The target is an anti-anti-sigma factor from Rhodococcus, possibly a single domain of it: MVLGVRGDIDLFSAPVFHEYVCTQISPEGQFILDMSKVDFIGTAGLSVLDSVHASNLRDGRHWAMVCGRPLYRLLRAAGQESSYPCFPSVDSALGAWHGRTA

The starting design is an 85-residue minibinder: SELFERKYKESAKILEKLLRKFGVKNENIIEYLKDQLRYLVGKVVFEGESDERFAAQMYGAISDLTNISSERIKEIINEILKVLN

Modelled complex:
């Protein structure tokens, strides 16, 4: 499942972004959060991603992100490049799942 | 546009100068903040975004990634707003 996000994620829109991701995630399964079309992401958006990541770890849910330039730059600035399952494209994230079928 | 590029370049010079003056050494933080500044200046120039919304977004970005005091962050933003207006 690929879940696309667009536009700005700032202090004002971060709660809407959080609810969107939470209502779209299947209780069972794998998903890719595609943020390559996000134009602005501030630290409020990073807090949401942290909450989503923690929830996925608790539930044993496999997920990946596709990061655009704003998110990539934010992660570098925060020293958190390796804290999330971040990929340059949907295709590369899908390729990483290739060996996951039993 | 030529107006946008002039306003961004002037604003970015102010931002970088004051960030370094106030002790920011991490180039990744400066690069991120300059990129966000470029986007936010575009919203002011092309979309008529308010000074209050611009200031709130810039304050959040600087405050969460640096140890700069609130008063000094407000100083940075006010100097940039003088360029934008």
């Amino acid at each position: 499942m690929v879940l696309g996000v667009r536009g700005d994620i700032d202090l004002f829109s971060a709660p809407v972004f959080h609810e969107y991701v939470c209502t779209q995630i299947s209780p069972e399964g794998q998903f890719i959060l595609d943020m390559s079309k996000v134009d602005f992401i501030g630290t409020a958006g990073l807090s949401v991603l942290d909450s989503v990541h923690a929830s996925n770890l608790r539930d044993g849910r496999h997920w990946a992100m596709v990061c655009g330039r704003p998110l990539y730059r934010l992660l570098r600035a925060a020293g958190q490049e390796s804290s999330y399952p971040c990929f340059p494209s949907v295709d590369s994230a899908l390729g990483a799942w290739h060996g996951r079928t039993a | 546009s030529e107006l946008f590029e002039r306003k961004y370049k002037e604003s970015a010079k102010i931002l970088e100068k004051l960030l370094r003056k106030f002790g920011v050494k991490n180039e990744n933080i400066i690069e991120y903040l300059k990129d966000q500044l470029r986007y936010l200046v575009g919203k002011v120039v092309f979309e008529g975004e308010s000074d209050e919304r611009f200031a709130a977004q810039m304050y959040g970005a600087i405050s969460d990634l640096t140890n700069i005091s609130s008063e000094r962050i407000k100083e940075i933003i006010n100097e940039i707003l003088k360029v934008l207006n």

The site combines target loops (acidic D8 and D10, hydrophobic L11, F12, F40 and I41) with helices carrying T43 and the stretch from R73 to A78. The binder's helix 2 runs from the target's R76 and R73, past F40, to D8, while helix 3 reaches from F12 across T43 to A78.

All structures and outcomes here are computed predictions, not lab measurements. Mutations are always in the binder, and each mutant is built on and compared with the reference, the best design so far.

## Mutant 1

Against the target, N26->R/E31->M makes for a much worse predicted binder. Loop residue N26 only grazes target A77, while E31 on helix 2 forms a salt bridge with target R73. Methionine cannot keep that bridge, and the added arginine may be unwelcome near a positive patch, but the mutant has no reliable pose to inspect.

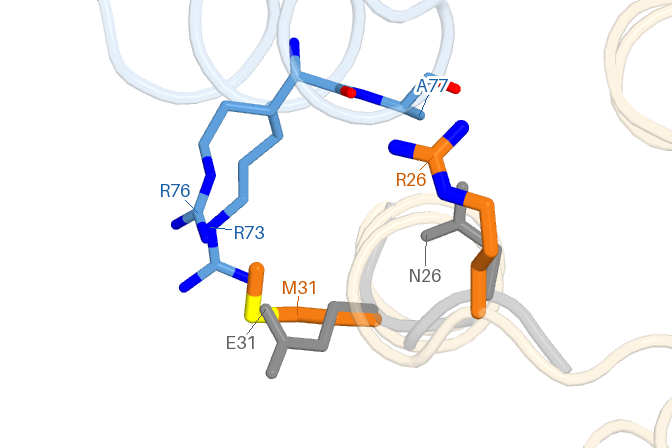
E31->M and N26->R overlaid on the earlier pose, with old side chains gray, new ones orange, and target R73, R76 and A77 blue. Dashes in these pictures mark polar contacts in a single prediction; the discussion ignores those that don't recur across predictions.

## Mutant 2

Checked in silico, E31->Q/R53->W looks like a major downgrade. Both mutations remove a salt-bridging charge: E31 pairs with target R73, and R53 on helix 3 pairs with target D10 while resting against F12. Those losses may be why the binder can no longer be placed with confidence.

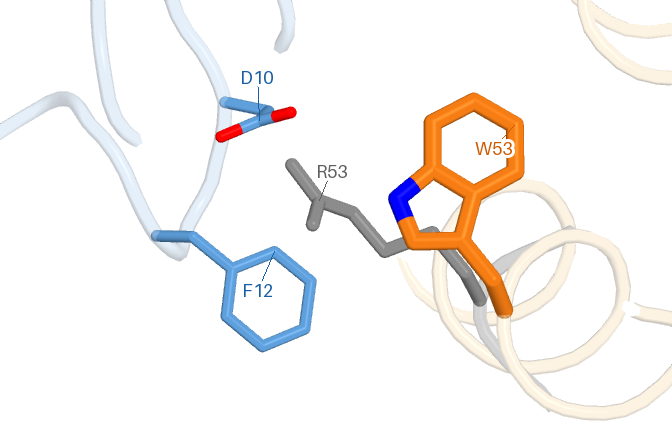
R53->W overlaid on the earlier pose, beside target D10 and F12.

## Mutant 3

With N28->D/K43->H, predicted binding goes up sharply. On helix 2, D28 turns a hydrogen bond to target R76 into a salt bridge, adding a complementary charge without extra bulk. H43 gives up the lysine's bridge to target D8.

Elsewhere, binder Y39 and Q57 gain hydrogen bonds to target D10 and the L11 backbone, respectively, while some packing and the bridge from binder D35 to target R69 disappear. Both mutations enter the reference.

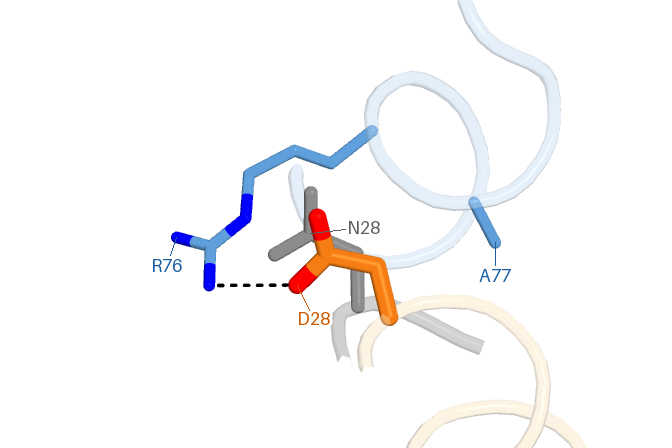
N28->D beside target R76 and A77.

## Mutant 4

D35->N/A61->Q greatly weakens predicted binding. D35 on helix 2 loses the charge that pairs with target R73, and A61 on helix 3, which just brushes target T43, grows longer. No dependable pose emerges, and either mutation could be responsible.

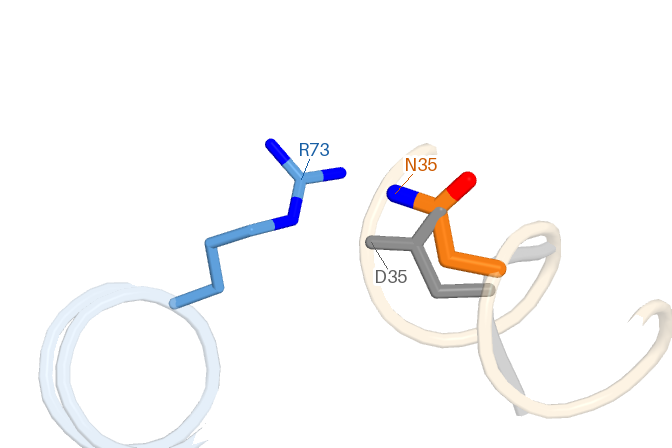
D35->N overlaid on the earlier pose, beside target R73.

## Mutant 5

D28->I/A56->W makes for a far worse binder in the prediction. Isoleucine cannot continue D28's salt bridge to target R76, and tryptophan adds considerable bulk where A56 skims target L11. Lost charge and crowding are both plausible, though the binder's placement is too uncertain to tell.

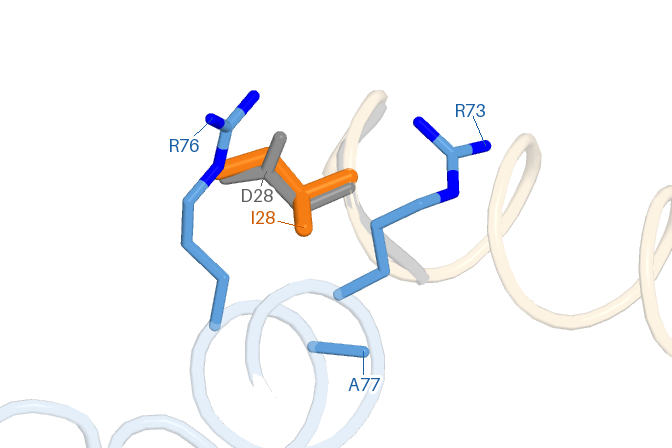
D28->I overlaid on the earlier pose, near target R73, R76 and A77.

## Mutant 6

In silico, Q36->E/Q57->R looks like a big downgrade. Position 36 on helix 2 still leans on target F40. On helix 3, R57 gains a salt bridge to target D10 but loses glutamine's packing and backbone hydrogen bond with L11. The new bridge may not repay that loss, or the cost of putting a charge against a phenyl ring.

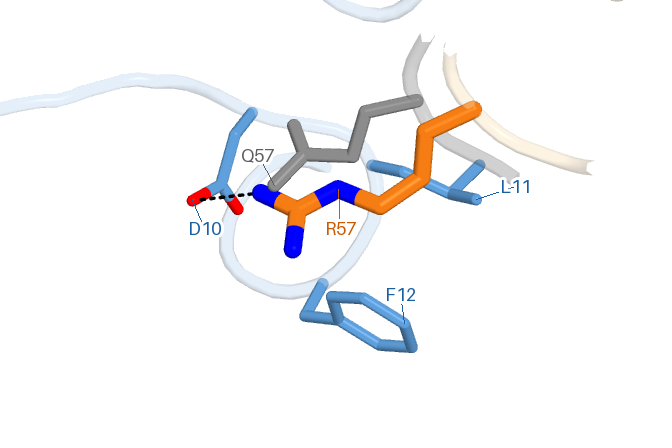
Q57->R beside target D10, L11 and F12.

## Mutant 7

With D64->S/L65->I, modelled binding goes down. On helix 3, serine preserves the hydrogen bond to target T43, but isoleucine hardly reaches target T43, A77 and A78, where leucine sat snugly. Branching closer to the backbone may fit this surface less well. Binder Q57 also loses its bond to target L11.

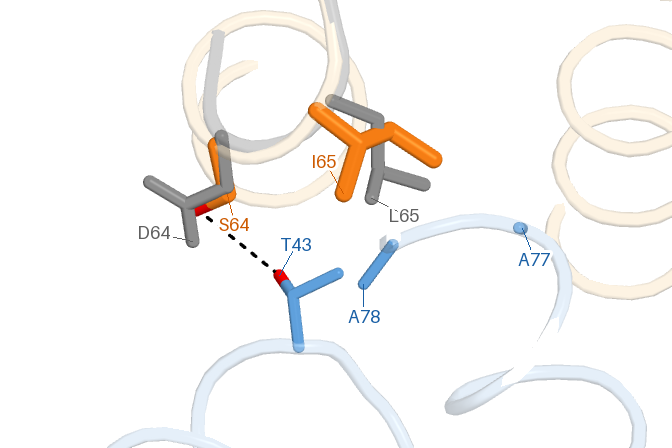
L65->I and D64->S beside target T43, A77 and A78.

## Mutant 8

D28->Q/E31->D severely weakens computed binding. Q28 cannot form a salt bridge with target R76, and D31 shortens a side chain that only just reaches target R73 in this reference. No trustworthy pose results, consistent with the arginines needing well-placed acids.

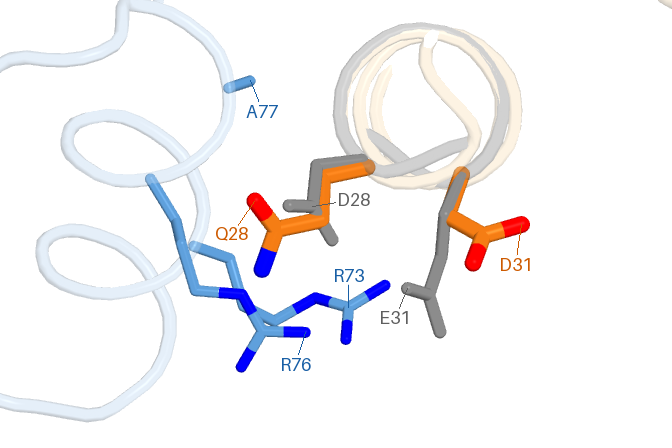
D28->Q and E31->D overlaid on the earlier pose, near target R73, R76 and A77.

## Mutant 9

Q36->L/G60->S makes for a better predicted binder. Leucine takes over glutamine's contact with target F40, offering the ring a nonpolar partner. On helix 3, G60 merely brushes target T43, whereas S60 settles against target L11. Binder Y39 and Q57 also add contacts with target D10. The credit cannot be divided, and both mutations join the reference.

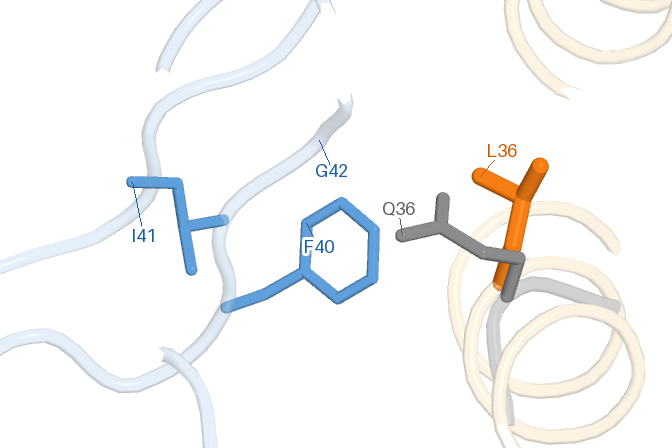
Q36->L beside target F40, I41 and G42.

## Mutant 10

Checked in silico, I29->V/D35->E looks like a downgrade. On helix 2, the smaller V29 still touches target A77, and the longer E35 keeps the bridge to target R73 while adding packing. The contacts do not explain the drop.

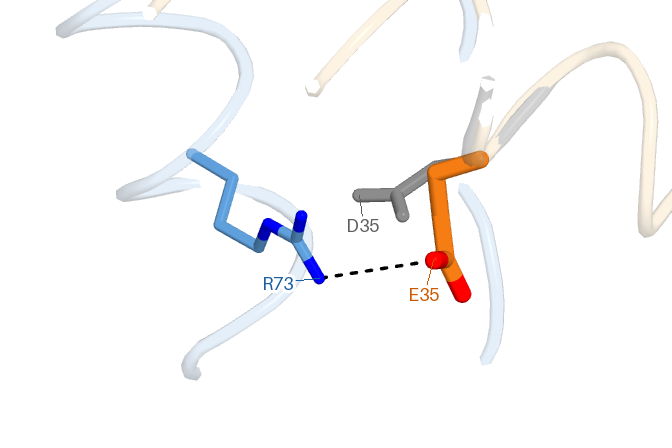
D35->E beside target R73.

## Mutant 11

With Q57->N/S60->Q, predicted binding roughly stays put. The shorter N57 keeps the hydrogen bond to target L11's backbone but drops the one to D10, and Q60 touches L11 as serine did. New packing between binder A56 and target F12 may compensate. The reference stands.

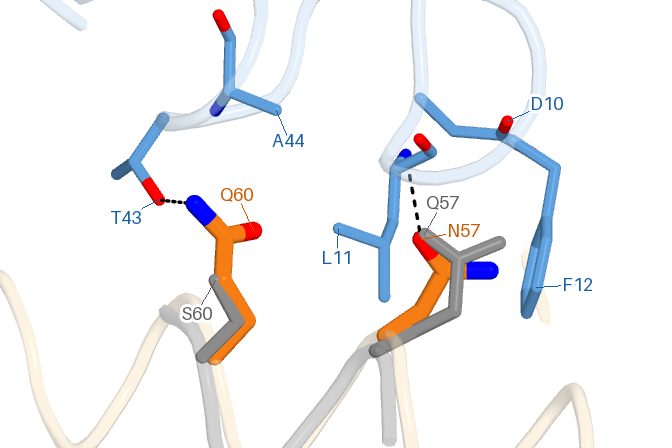
Q57->N and S60->Q among target D10, L11, F12, T43 and A44.

## Mutant 12

L36->A/E47->G has essentially no effect on modelled binding. Alanine still meets target F40, and position 47 on helix 2 has no lasting target contact either way. Leucine's bulk seems dispensable, as does the contact between binder S60 and target L11, which lapses. Neither mutation is kept.

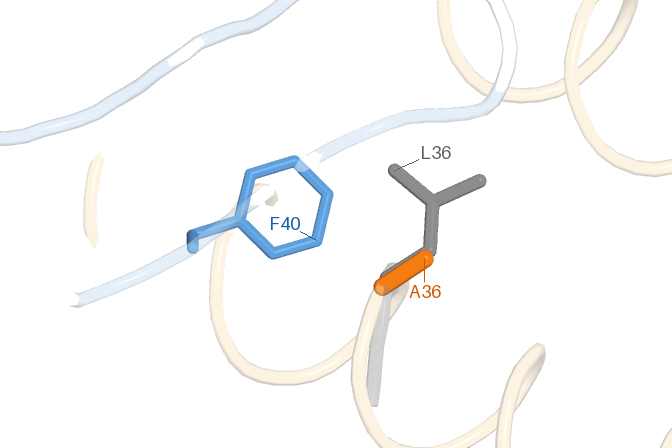
L36->A beside target F40.

## Mutant 13

E31->F/Y32->L makes for a much poorer predicted binder. Y32 on helix 2 nestles against target F40, L74 and A77 and hydrogen bonds to the I41 backbone. Leucine has neither its ring nor its hydroxyl, and F31 forfeits the salt bridge to target R73. No convincing pose remains.

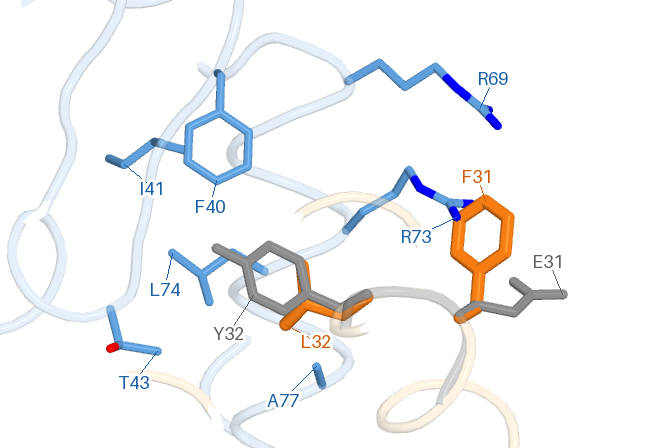
Y32->L and E31->F overlaid on the earlier pose, near target F40, I41, R73, L74 and A77.

## Mutant 14

In silico, H43->K/A61->E looks like an upgrade. Where alanine scarcely reaches, E61 lies against target G42 and T43, hydrogen bonding to both the backbone and side chain of T43. The restored binder K43, replacing a histidine with no stable contact, only skims target D10. E61 is thus the likelier contributor, though it is not tested alone. Both enter the reference.

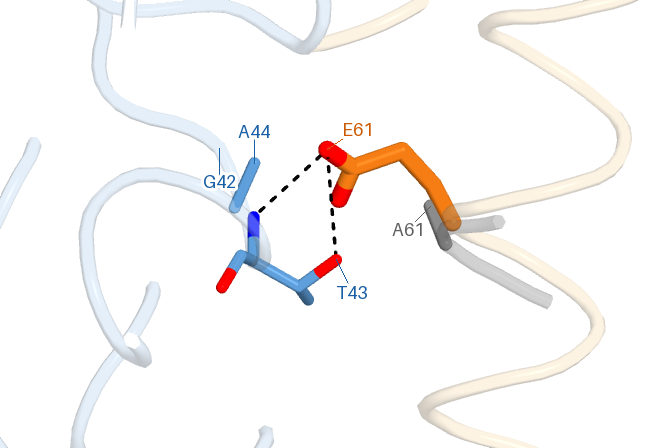
A61->E beside target G42, T43 and A44.

## Mutant 15

With E31->D/Q57->F, expected binding goes down. The shorter D31 loses the salt bridge and backbone hydrogen bond to target R73. F57 still covers target D10, L11 and F12 but cannot make glutamine's hydrogen bonds, suggesting that charge and packing need the reach and polar groups to go with them.

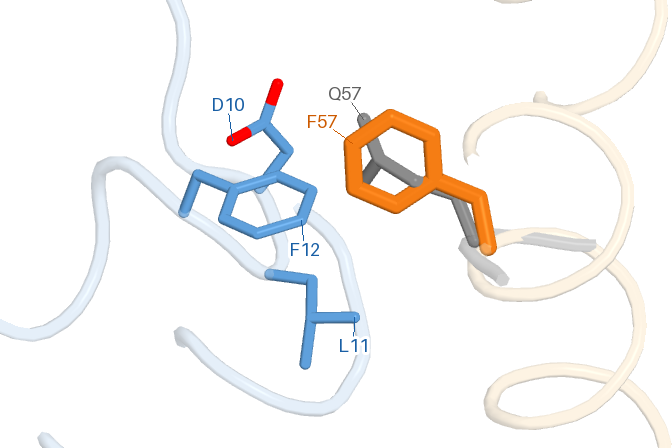
Q57->F beside target D10, L11 and F12.

## Mutant 16

Y39->V/E61->S strongly weakens predicted binding. On helix 2, valine retains contact with target F40 but loses tyrosine's reach to D8 and D10, including the D10 hydrogen bond. Serine gives up glutamate's bonds to target T43. A regained salt bridge from binder K43 to target D8 apparently cannot compensate.

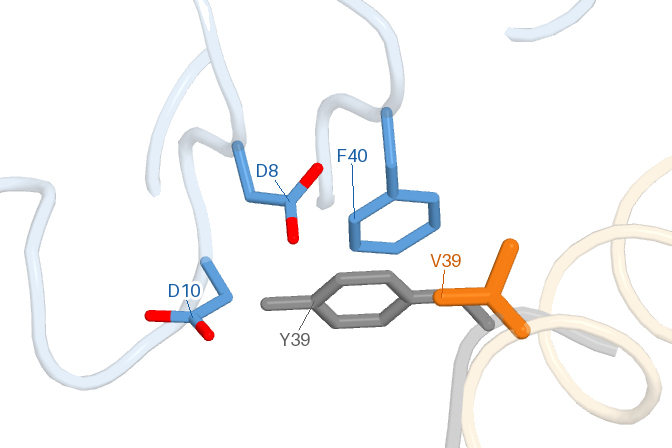
Y39->V beside target D8, D10 and F40.

## Mutant 17

D35->L/R53->K makes for a far worse modelled binder. Leucine removes an acid paired with target R73, while lysine keeps the charge but lacks the flat tip of R53, which rests on target F12. The lost acid is the more obvious suspect, although the new pose is unresolved.

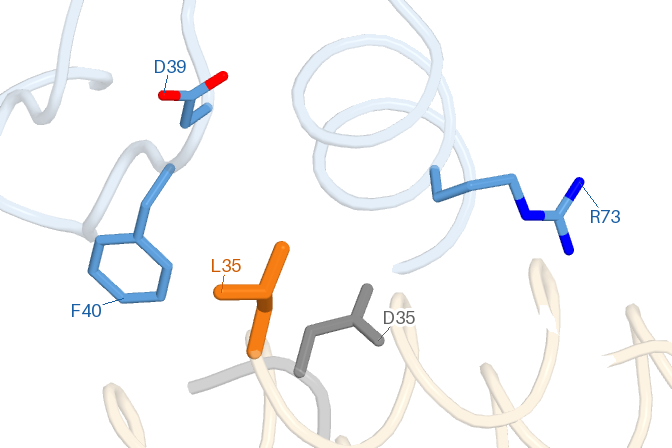
D35->L near target D39, F40 and R73.

## Mutant 18

Checked in silico, D35->Q/L36->W looks like a steep downgrade. Once again the charge facing target R73 disappears, and tryptophan may be too large for leucine's spot against target F40. As with the other neutral replacements of D35, the binder finds no clear placement.

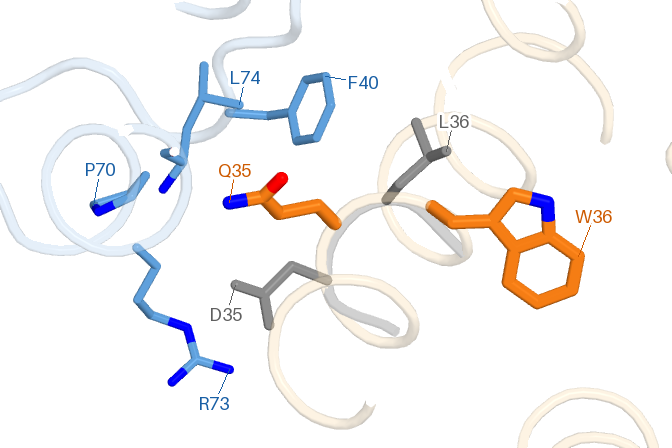
D35->Q and L36->W overlaid on the earlier pose, near target F40, P70, R73 and L74.

## Mutant 19

With Y32->W/Q57->Y, predicted binding falls. W32 adds packing against target G42 and R73 but loses the hydrogen bond to the I41 backbone. Y57 keeps the bond to target L11 while losing the D10 hydrogen bond and F12 contact. Larger rings seem a poor trade for those interactions.

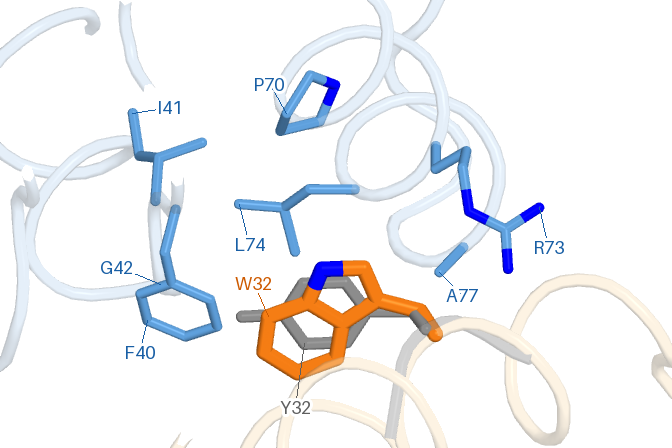
Y32->W among target F40, I41, G42, R73, L74 and A77.

## What this target wants

The best design is mutant 14, which differs from the start by N28->D/Q36->L/G60->S/A61->E: SELFERKYKESAKILEKLLRKFGVKNEDIIEYLKDLLRYLVGKVVFEGESDERFAAQMYSEISDLTNISSERIKEIINEILKVLN

It is predicted to bind far better than the starting design, with a confidently modelled interface.

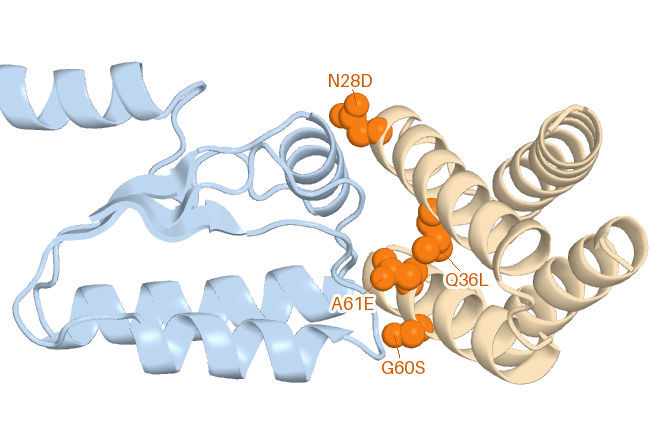
The final complex, with the target pale blue, the binder pale orange and side chains that differ from the start as orange spheres.

Because the mutations come in pairs, preferences at single positions are inferences. On binder helix 2, the predictions favor acids facing the target's arginines: D28 for R76, and E31 and D35 for R73. They also favor tyrosines at 32 and 39, which pack around target F40 while hydrogen bonding to I41 and D10. Binder position 36 suits a modest nonpolar side chain such as leucine or alanine.

On helix 3, the predictions favor an amide at 57 for the target's L11 backbone, glutamate at 61 for T43, and leucine at 65 against T43 and A78. Binder R53 and D64 complete this face, contacting target F12 and T43. Designs fare worse in the predictions when they neutralize the helix 2 acids, shorten E31, replace either tyrosine, or put arginine or an aromatic ring at 57.